# Minibinder design against a nucleotidyltransferase domain-containing protein

The target was a nucleotidyltransferase domain-containing protein from Deinococci.

Target sequence: MSRARAREREALIREASAYAERLRRELPGAQVFLYGSVARGDWNLHSDIDLLVVGDLPAEPLARSALLYRFVQGHEEPKGLTHDEFGKLKHQGKLWYLAGALEL

Starting binder sequence: LPEGMKRYRAHLLIEYPEGGILVIEVYKATGAPRAEVDALIDERLKDDPELAERVKANPNEIIEHKTKAGQIILAIVVLENIQ

Predicted complex (target, then binder):
């Protein structure tokens, strides 16, 4: 990875961390994971910042997304799981895409 | 406070019956006056002005709407005053 590309990755991680900070002011105990192309190092100019939020979230899909998007200020693309959903999916081995994720 | 001094950030979210949520950014960087946010909503929803009027009138509320094609969707404008 070039030094310019490494600096770009650090900027994307800072943006992701700023999202986590804003979100945790209203959802203190939420976990936020950076995954996807930024975490893997294979992002491009059109890539979003993929974030998984684990916390006390609405059950309804649109209400959940609306809550998560209140804290978007850049290229963040948040997804959400409740703690129960996260635990169940983890037990089922369905969180393989979080391999190499950064917890923020 | 003059209306032109208030700044808003907005995202338009639409959930389709087959699943999936479309996210449309309606000005987020430094924010925009409410009239500019409303104009961008009108532009993005130009093919469904009834929905555009409903989401502008009911910010931060989930709206059940029947499109002209007869599809039932859910929509919300996530609107924040950021000054």
């Amino acid at each position: 990875m070039s030094r310019a590309r490494a600096r770009e990755r650090e900027a994307l991680i800072r943006e992701a961390s700023a999202y986590a900070e804003r979100l945790r002011r209203e959802l203190p105990g939420a976990q936020v994971f950076l995954y996807g192309s930024v975490a893997r190092g294979d992002w491009n100019l059109h890539s979003d910042i993929d974030l998984l939020v684990v916390g006390d979230l609405p059950a309804e899909p649109l209400a959940r997304s609306a809550l998560l998007y209140r804290f978007v200020q850049g290229h963040e693309e948040p997804k959400g799981l409740t703690h129960d959903e996260f635990g169940k999916l983890k037990h089922q081995g369905k969180l393989w895409y979080l391999a190499g994720a950064l917890e923020l | 406070l003059p209306e032109g001094m208030k700044r808003y950030r907005a995202h338009l979210l639409i959930e389709y019956p087959e699943g999936g949520i479309l996210v449309i950014e309606v000005y987020k960087a430094t924010g925009a006056p409410r009239a500019e946010v409303d104009a961008l909503i009108d532009e993005r929803l130009k093919d469904d002005p009834e929905l555009a009027e409903r989401v502008k009138a009911n910010p931060n509320e989930i709206i059940e709407h029947k499109t002209k094609a007869g599809q039932i969707i859910l929509a919300i404008v996530v609107l924040e005053n950021i000054q």

All structures and outcomes described here were predicted by computation, and none was tested in an experiment.

## Trial 1: V23I and I62M

In the starting binder, V23 on strand 2 lay against target Y69, and the loop residue I62 touched target L62 and A63. With both replaced, the design ranked lower, so the starting binder remained the parent sequence. The new side chains kept the same partners, but binder E15 now sat near target E60. Repulsion between these negative charges may have contributed, though neither replacement could be singled out.

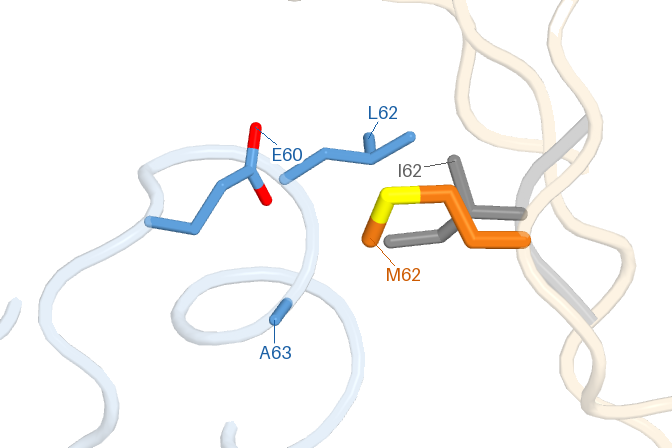
I62M is shown with the old side chain in gray, the new one in orange, and target E60, L62 and A63 in blue. In every panel, a dashed line is a polar contact in that particular model; the description keeps to bonds found in a majority of the models.

## Trial 2: E15W

Binder E15, on strand 1, rested against target L62 and formed a hydrogen bond to its backbone. Tryptophan here ranked lower than the parent sequence. It touched target P61 and L62 but made no such bond, which suggested that extra nonpolar contact did not repay the loss of a well-placed polar one.

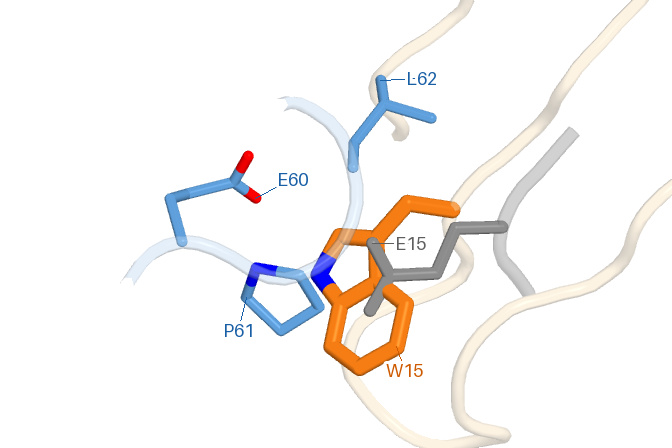
E15W is shown with target E60, P61 and L62.

## Trial 3: I21L and V23F

Both replacements fell on binder strand 2, where I21 touched target P61 and L62, and V23 met target Y69. The pair ranked far lower. Binder L21 only grazed target L62 and S65, and F23 had no lasting contact. Both positions were still hydrophobic, so the problem probably lay in shape, or in how the strand settled without its β-branched residues.

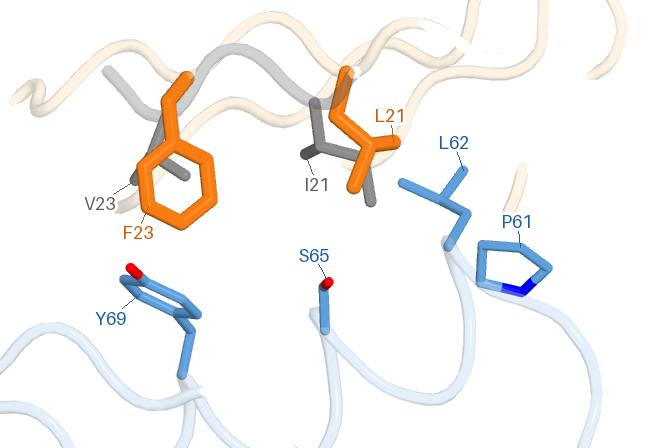
I21L and V23F are shown with target P61, L62, S65 and Y69.

## Trial 4: I21T and E64K

Binder I21 lay against target P61 and L62, while E64, on binder strand 3, had no consistent partner on the target. This variant ranked higher and became the parent sequence, carrying both replacements forward.

Neither T21 nor K64 kept contact with the target, but the binder's strand 2 was now used differently. V23 left the interface, binder I24 met target P61 and L62, and binder V26 met target Y69. A more polar residue at position 21 may have favored this arrangement, although the charge reversal at position 64 could also have mattered.

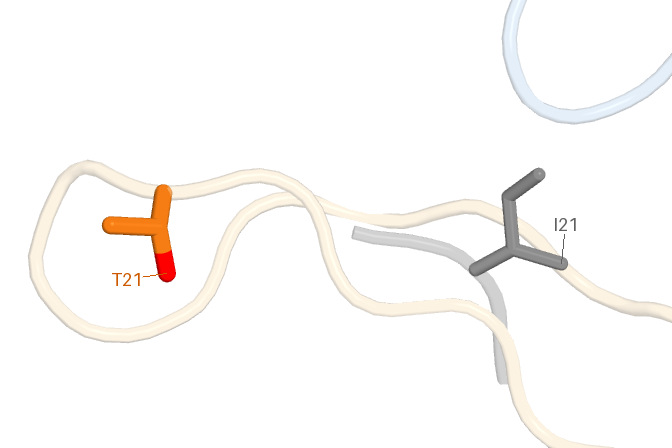
I21T is shown with the old binder overlaid on the new pose and no target residue near enough to draw.

## Trial 5: V23I

This replacement returned on its own, in a parent sequence whose V23 no longer engaged the target. The result ranked lower. Isoleucine, larger by a methylene group, also stayed out of the interface, so the contacts did not explain the drop.

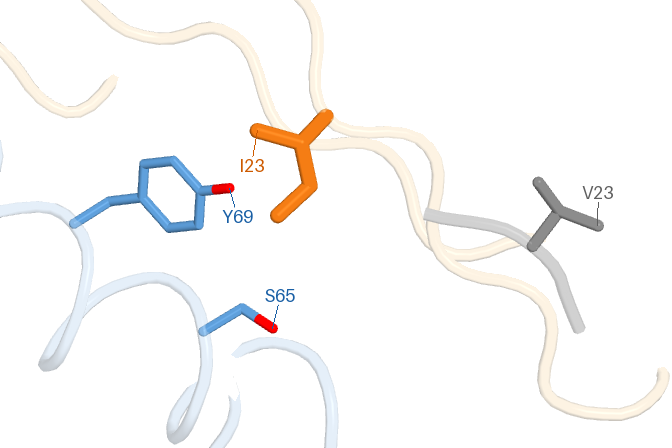
V23I is shown with target S65 and Y69, the old binder overlaid on the new pose.

## Trial 6: I24K and A75E

Binder I24 covered target P61 and L62, and A75, on binder strand 4, brushed that same leucine. The doubly substituted design ranked far lower than the parent sequence and could not be placed reliably on the target. Burying a charge means stripping away its water, so lysine and glutamate were probably poor neighbors for this nonpolar patch. Their separate effects were unresolved.

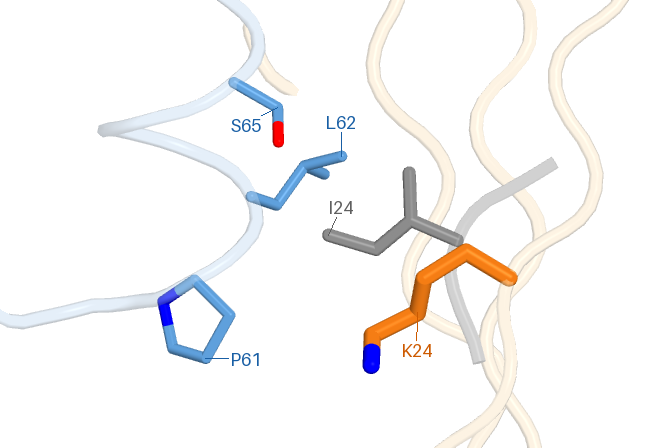
I24K is shown with target P61, L62 and S65, the variant overlaid on the earlier pose.

## Trial 7: I14R and I62V

On binder strand 1, I14 made only glancing contact with target L62, while binder I62 sat against target L62 and A63. Together the replacements ranked far lower, leaving the binder's position uncertain. Arginine may have disturbed hydrophobic packing around strand 1, or the shorter valine may have covered the target helix less well.

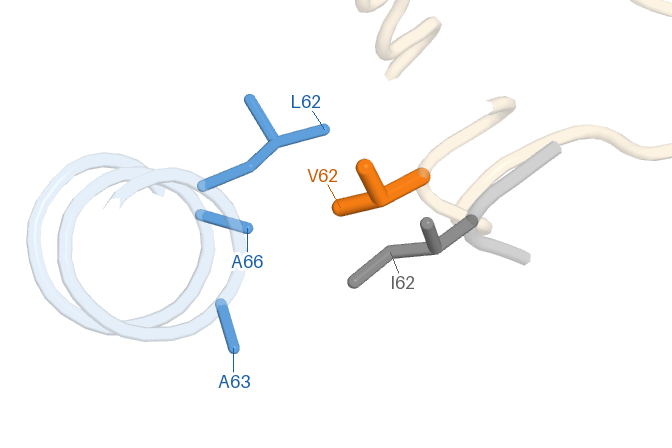
I62V is shown with target L62, A63 and A66, the variant overlaid on the earlier pose.

## Trial 8: R9L and E15F

Binder R9 leaned on target Q73, and farther along strand 1, E15 supplied the hydrogen bond to the backbone of target L62. Making both hydrophobic gave a design that ranked far lower, with no dependable binding arrangement predicted. Phenylalanine's side chain cannot reproduce glutamate's hydrogen bonding, and leucine may have suited the polar glutamine poorly. Either could have contributed.

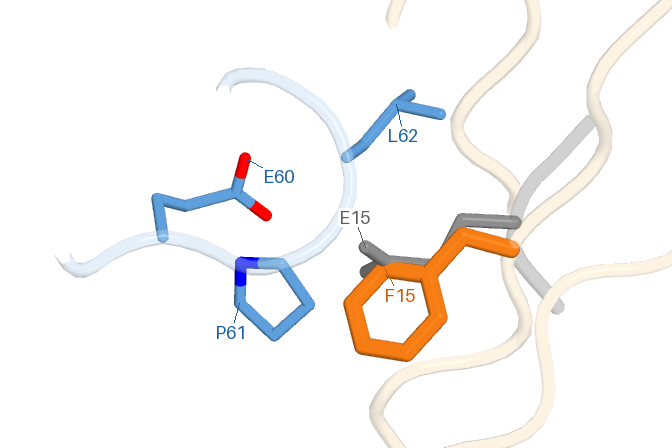
E15F is shown with target E60, P61 and L62.

## Trial 9: H11W and V78W

H11 on binder strand 1 touched target Y69 and V72, and V78 on binder strand 4 touched target A66 and R70. With tryptophan at both sites, the binder ranked far lower. Its placement was too doubtful for contacts to be read. A sheet lying against a helix leaves limited room, and one or both large rings probably did not fit.

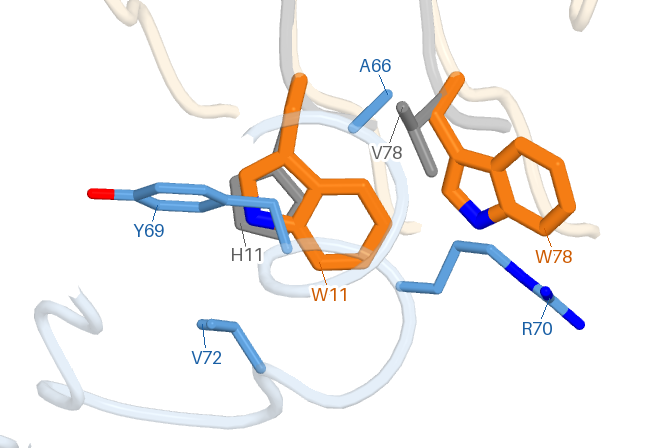
H11W and V78W are shown with target A66, Y69, R70 and V72.

## Trial 10: L13V

Binder L13 reached from strand 1 to target L62 and S65. This replacement alone ranked far lower, and the binder had no well-defined position on the target. Valine generally suits a strand, but it is shorter than leucine and branches closer to the backbone, so it likely failed to fill the same space.

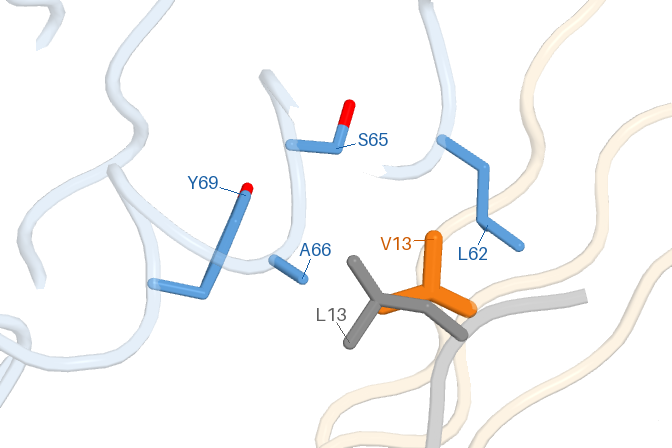
L13V is shown with target L62, S65, A66 and Y69.

## Trial 11: L13Y

The same binder leucine, in contact with target L62 and S65, was next exchanged for tyrosine. The design ranked far lower than the parent sequence, again without a trustworthy placement. Since a smaller and a larger residue both fared badly, the site appeared to favor something close to leucine's size and shape.

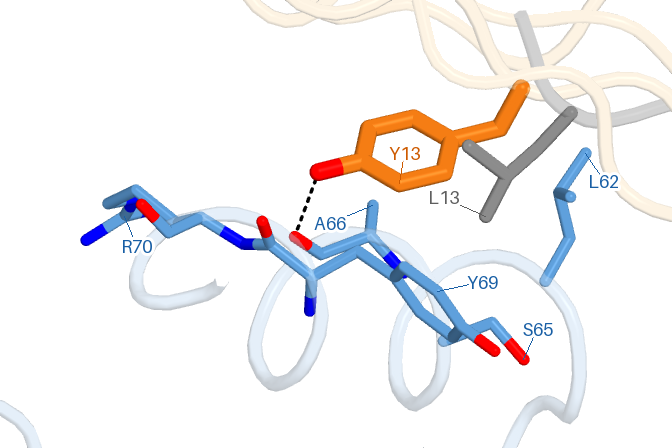
L13Y is shown with target L62, S65, A66, Y69 and R70.

## Trial 12: L74F and I76V

On binder strand 4, L74 skimmed target L62, and I76 lay across target L62 and A66. This combination ranked far lower. Binder F74 still made only light contact, and V76 kept target L62 but lost A66. The hydrogen bond from binder E15 to the target backbone also disappeared. The sheet may have shifted against the helix, letting changes on one strand affect another.

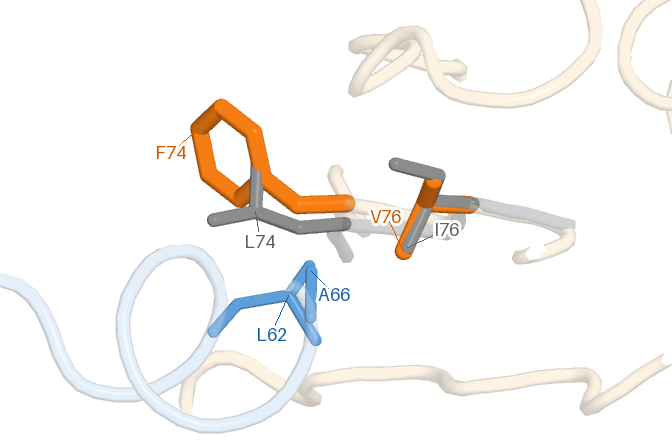
I76V and L74F are shown with target L62 and A66.

## Trial 13: V26I and K28N

Along binder strand 2, V26 touched target Y69, and K28 formed a hydrogen bond to the backbone of target G74. Compared with the parent sequence, the variant ranked far lower. Binder N28 preserved the bond, whereas I26 lost regular contact with the target. Poorer packing around the target tyrosine was a plausible cause, though either replacement could have brought it about.

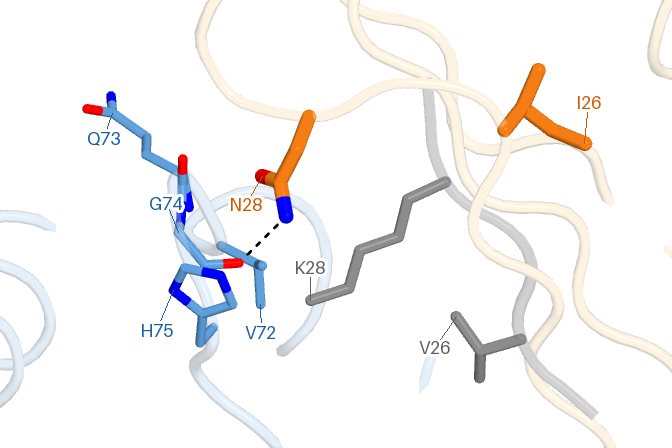
K28N and V26I are shown with target V72, Q73, G74 and H75, the old binder overlaid on the new pose.

## Trial 14: D48Y

Binder D48 sat in a loop and had no sustained contact with the target. Tyrosine in its place ranked higher, and D48Y joined I21T and E64K in the parent sequence. Y48 did not engage the target either, so direct contacts offered no explanation. Removing a negative charge or adding an aromatic ring might have helped the binder's own structure.

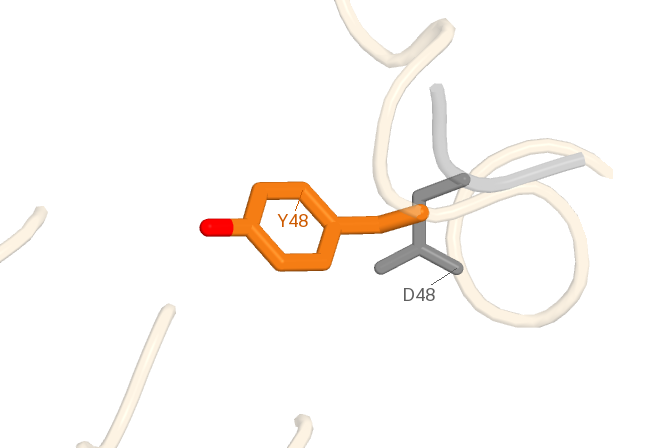
D48Y is shown with no target residue near enough to draw.

## Trial 15: L13V

In the updated parent sequence, binder L13 touched target L62, S65 and A66. Valine again ranked far lower, but this time its contacts could be read. It retained only target L62, and binder I24 lost its own contact with that residue. This supported the idea that leucine's reach helped seat the surrounding sheet.

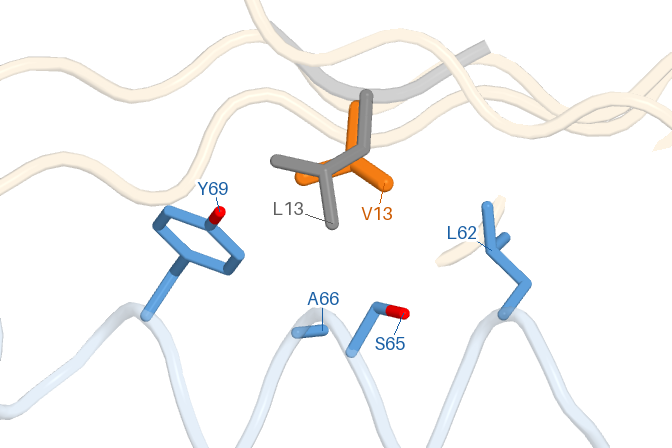
L13V is shown beside target L62, S65, A66 and Y69.

## Trial 16: R9E

This replacement reversed the charge of binder R9, which lay along target Q73. The outcome was a design that ranked lower. Binder E9 only brushed target V72 and Q73, although binder L13 gained contact with target Y69. Glutamine is uncharged, so the loss of arginine's long side chain may have mattered as much as the change in charge.

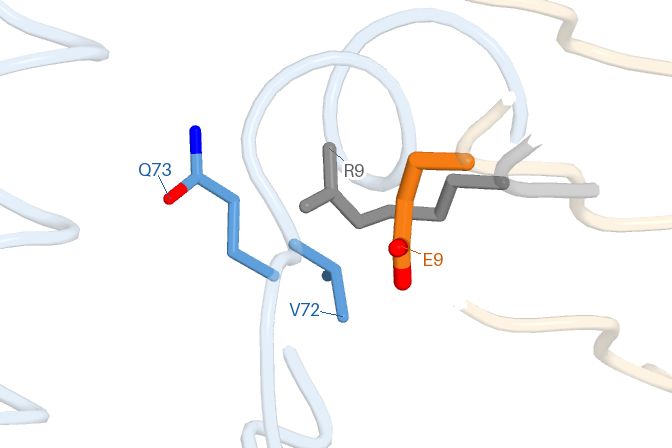
R9E is shown with target V72 and Q73.

## Trial 17: I24K

Binder I24, resting on target P61 and L62, was now changed to lysine with no accompanying replacement. It ranked lower than the parent sequence. Binder K24 kept only a faint contact with target P61, while binder L13 picked up target Y69. The charged residue probably covered the nonpolar patch poorly. The drop was milder than in trial 6, but the parent sequences differed too, so the gap could not be assigned to A75E alone.

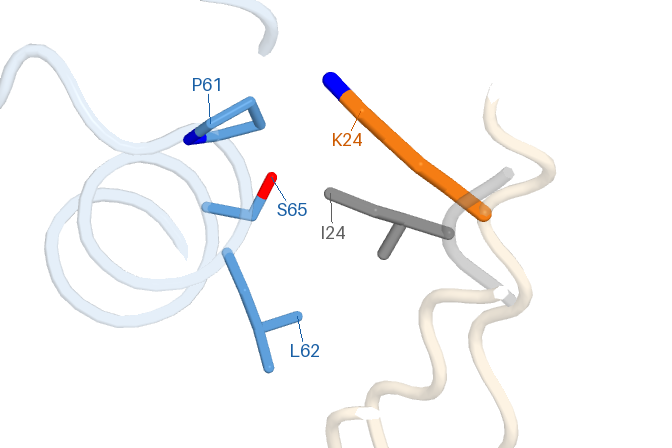
I24K is shown with target P61, L62 and S65.

## The final design

The best design came from trial 14 and carried I21T, D48Y and E64K. It ranked far higher than the starting binder, and its interface was predicted with confidence.

Final binder sequence: LPEGMKRYRAHLLIEYPEGGTLVIEVYKATGAPRAEVDALIDERLKDYPELAERVKANPNEIIKHKTKAGQIILAIVVLENIQ

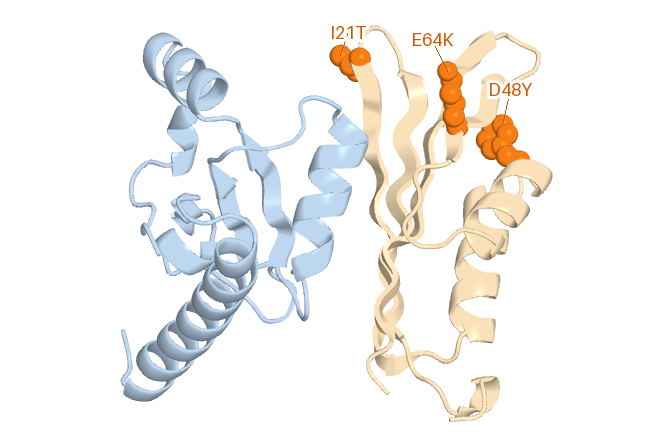
The whole final complex is shown with the target in pale blue, the binder in pale orange, and the side chains changed by I21T, D48Y and E64K as orange spheres.

## What this target wanted from a binder

The predictions favored a sheet presenting medium-sized aliphatic side chains to the target helix that included P61 through R70. Target L62 was the hub, touched by binder L13, E15, I24, I62, L74 and I76. The clearest preferences, each tested alone, were for leucine at binder position 13, a hydrophobic residue at 24, glutamate with its hydrogen bond to the target backbone at 15, and the long arginine at 9 beside target Q73.

The other contacts were tested only in paired replacements, so their requirements were less certain. There the predictions favored keeping binder H11 and V26 against target Y69, binder I62 against target L62 and A63, binder L74 and I76 around target L62, and the compact binder V78 against target A66 and R70.

They argued against putting charges beside target P61 and L62, shortening binder L13, and crowding the contact face with large aromatic rings. Even conservative replacements on that face brought no gain. The designs that ranked higher had their new side chains outside the interface, so the predictions favored preserving the close fit to the helix while varying the positions that might support it.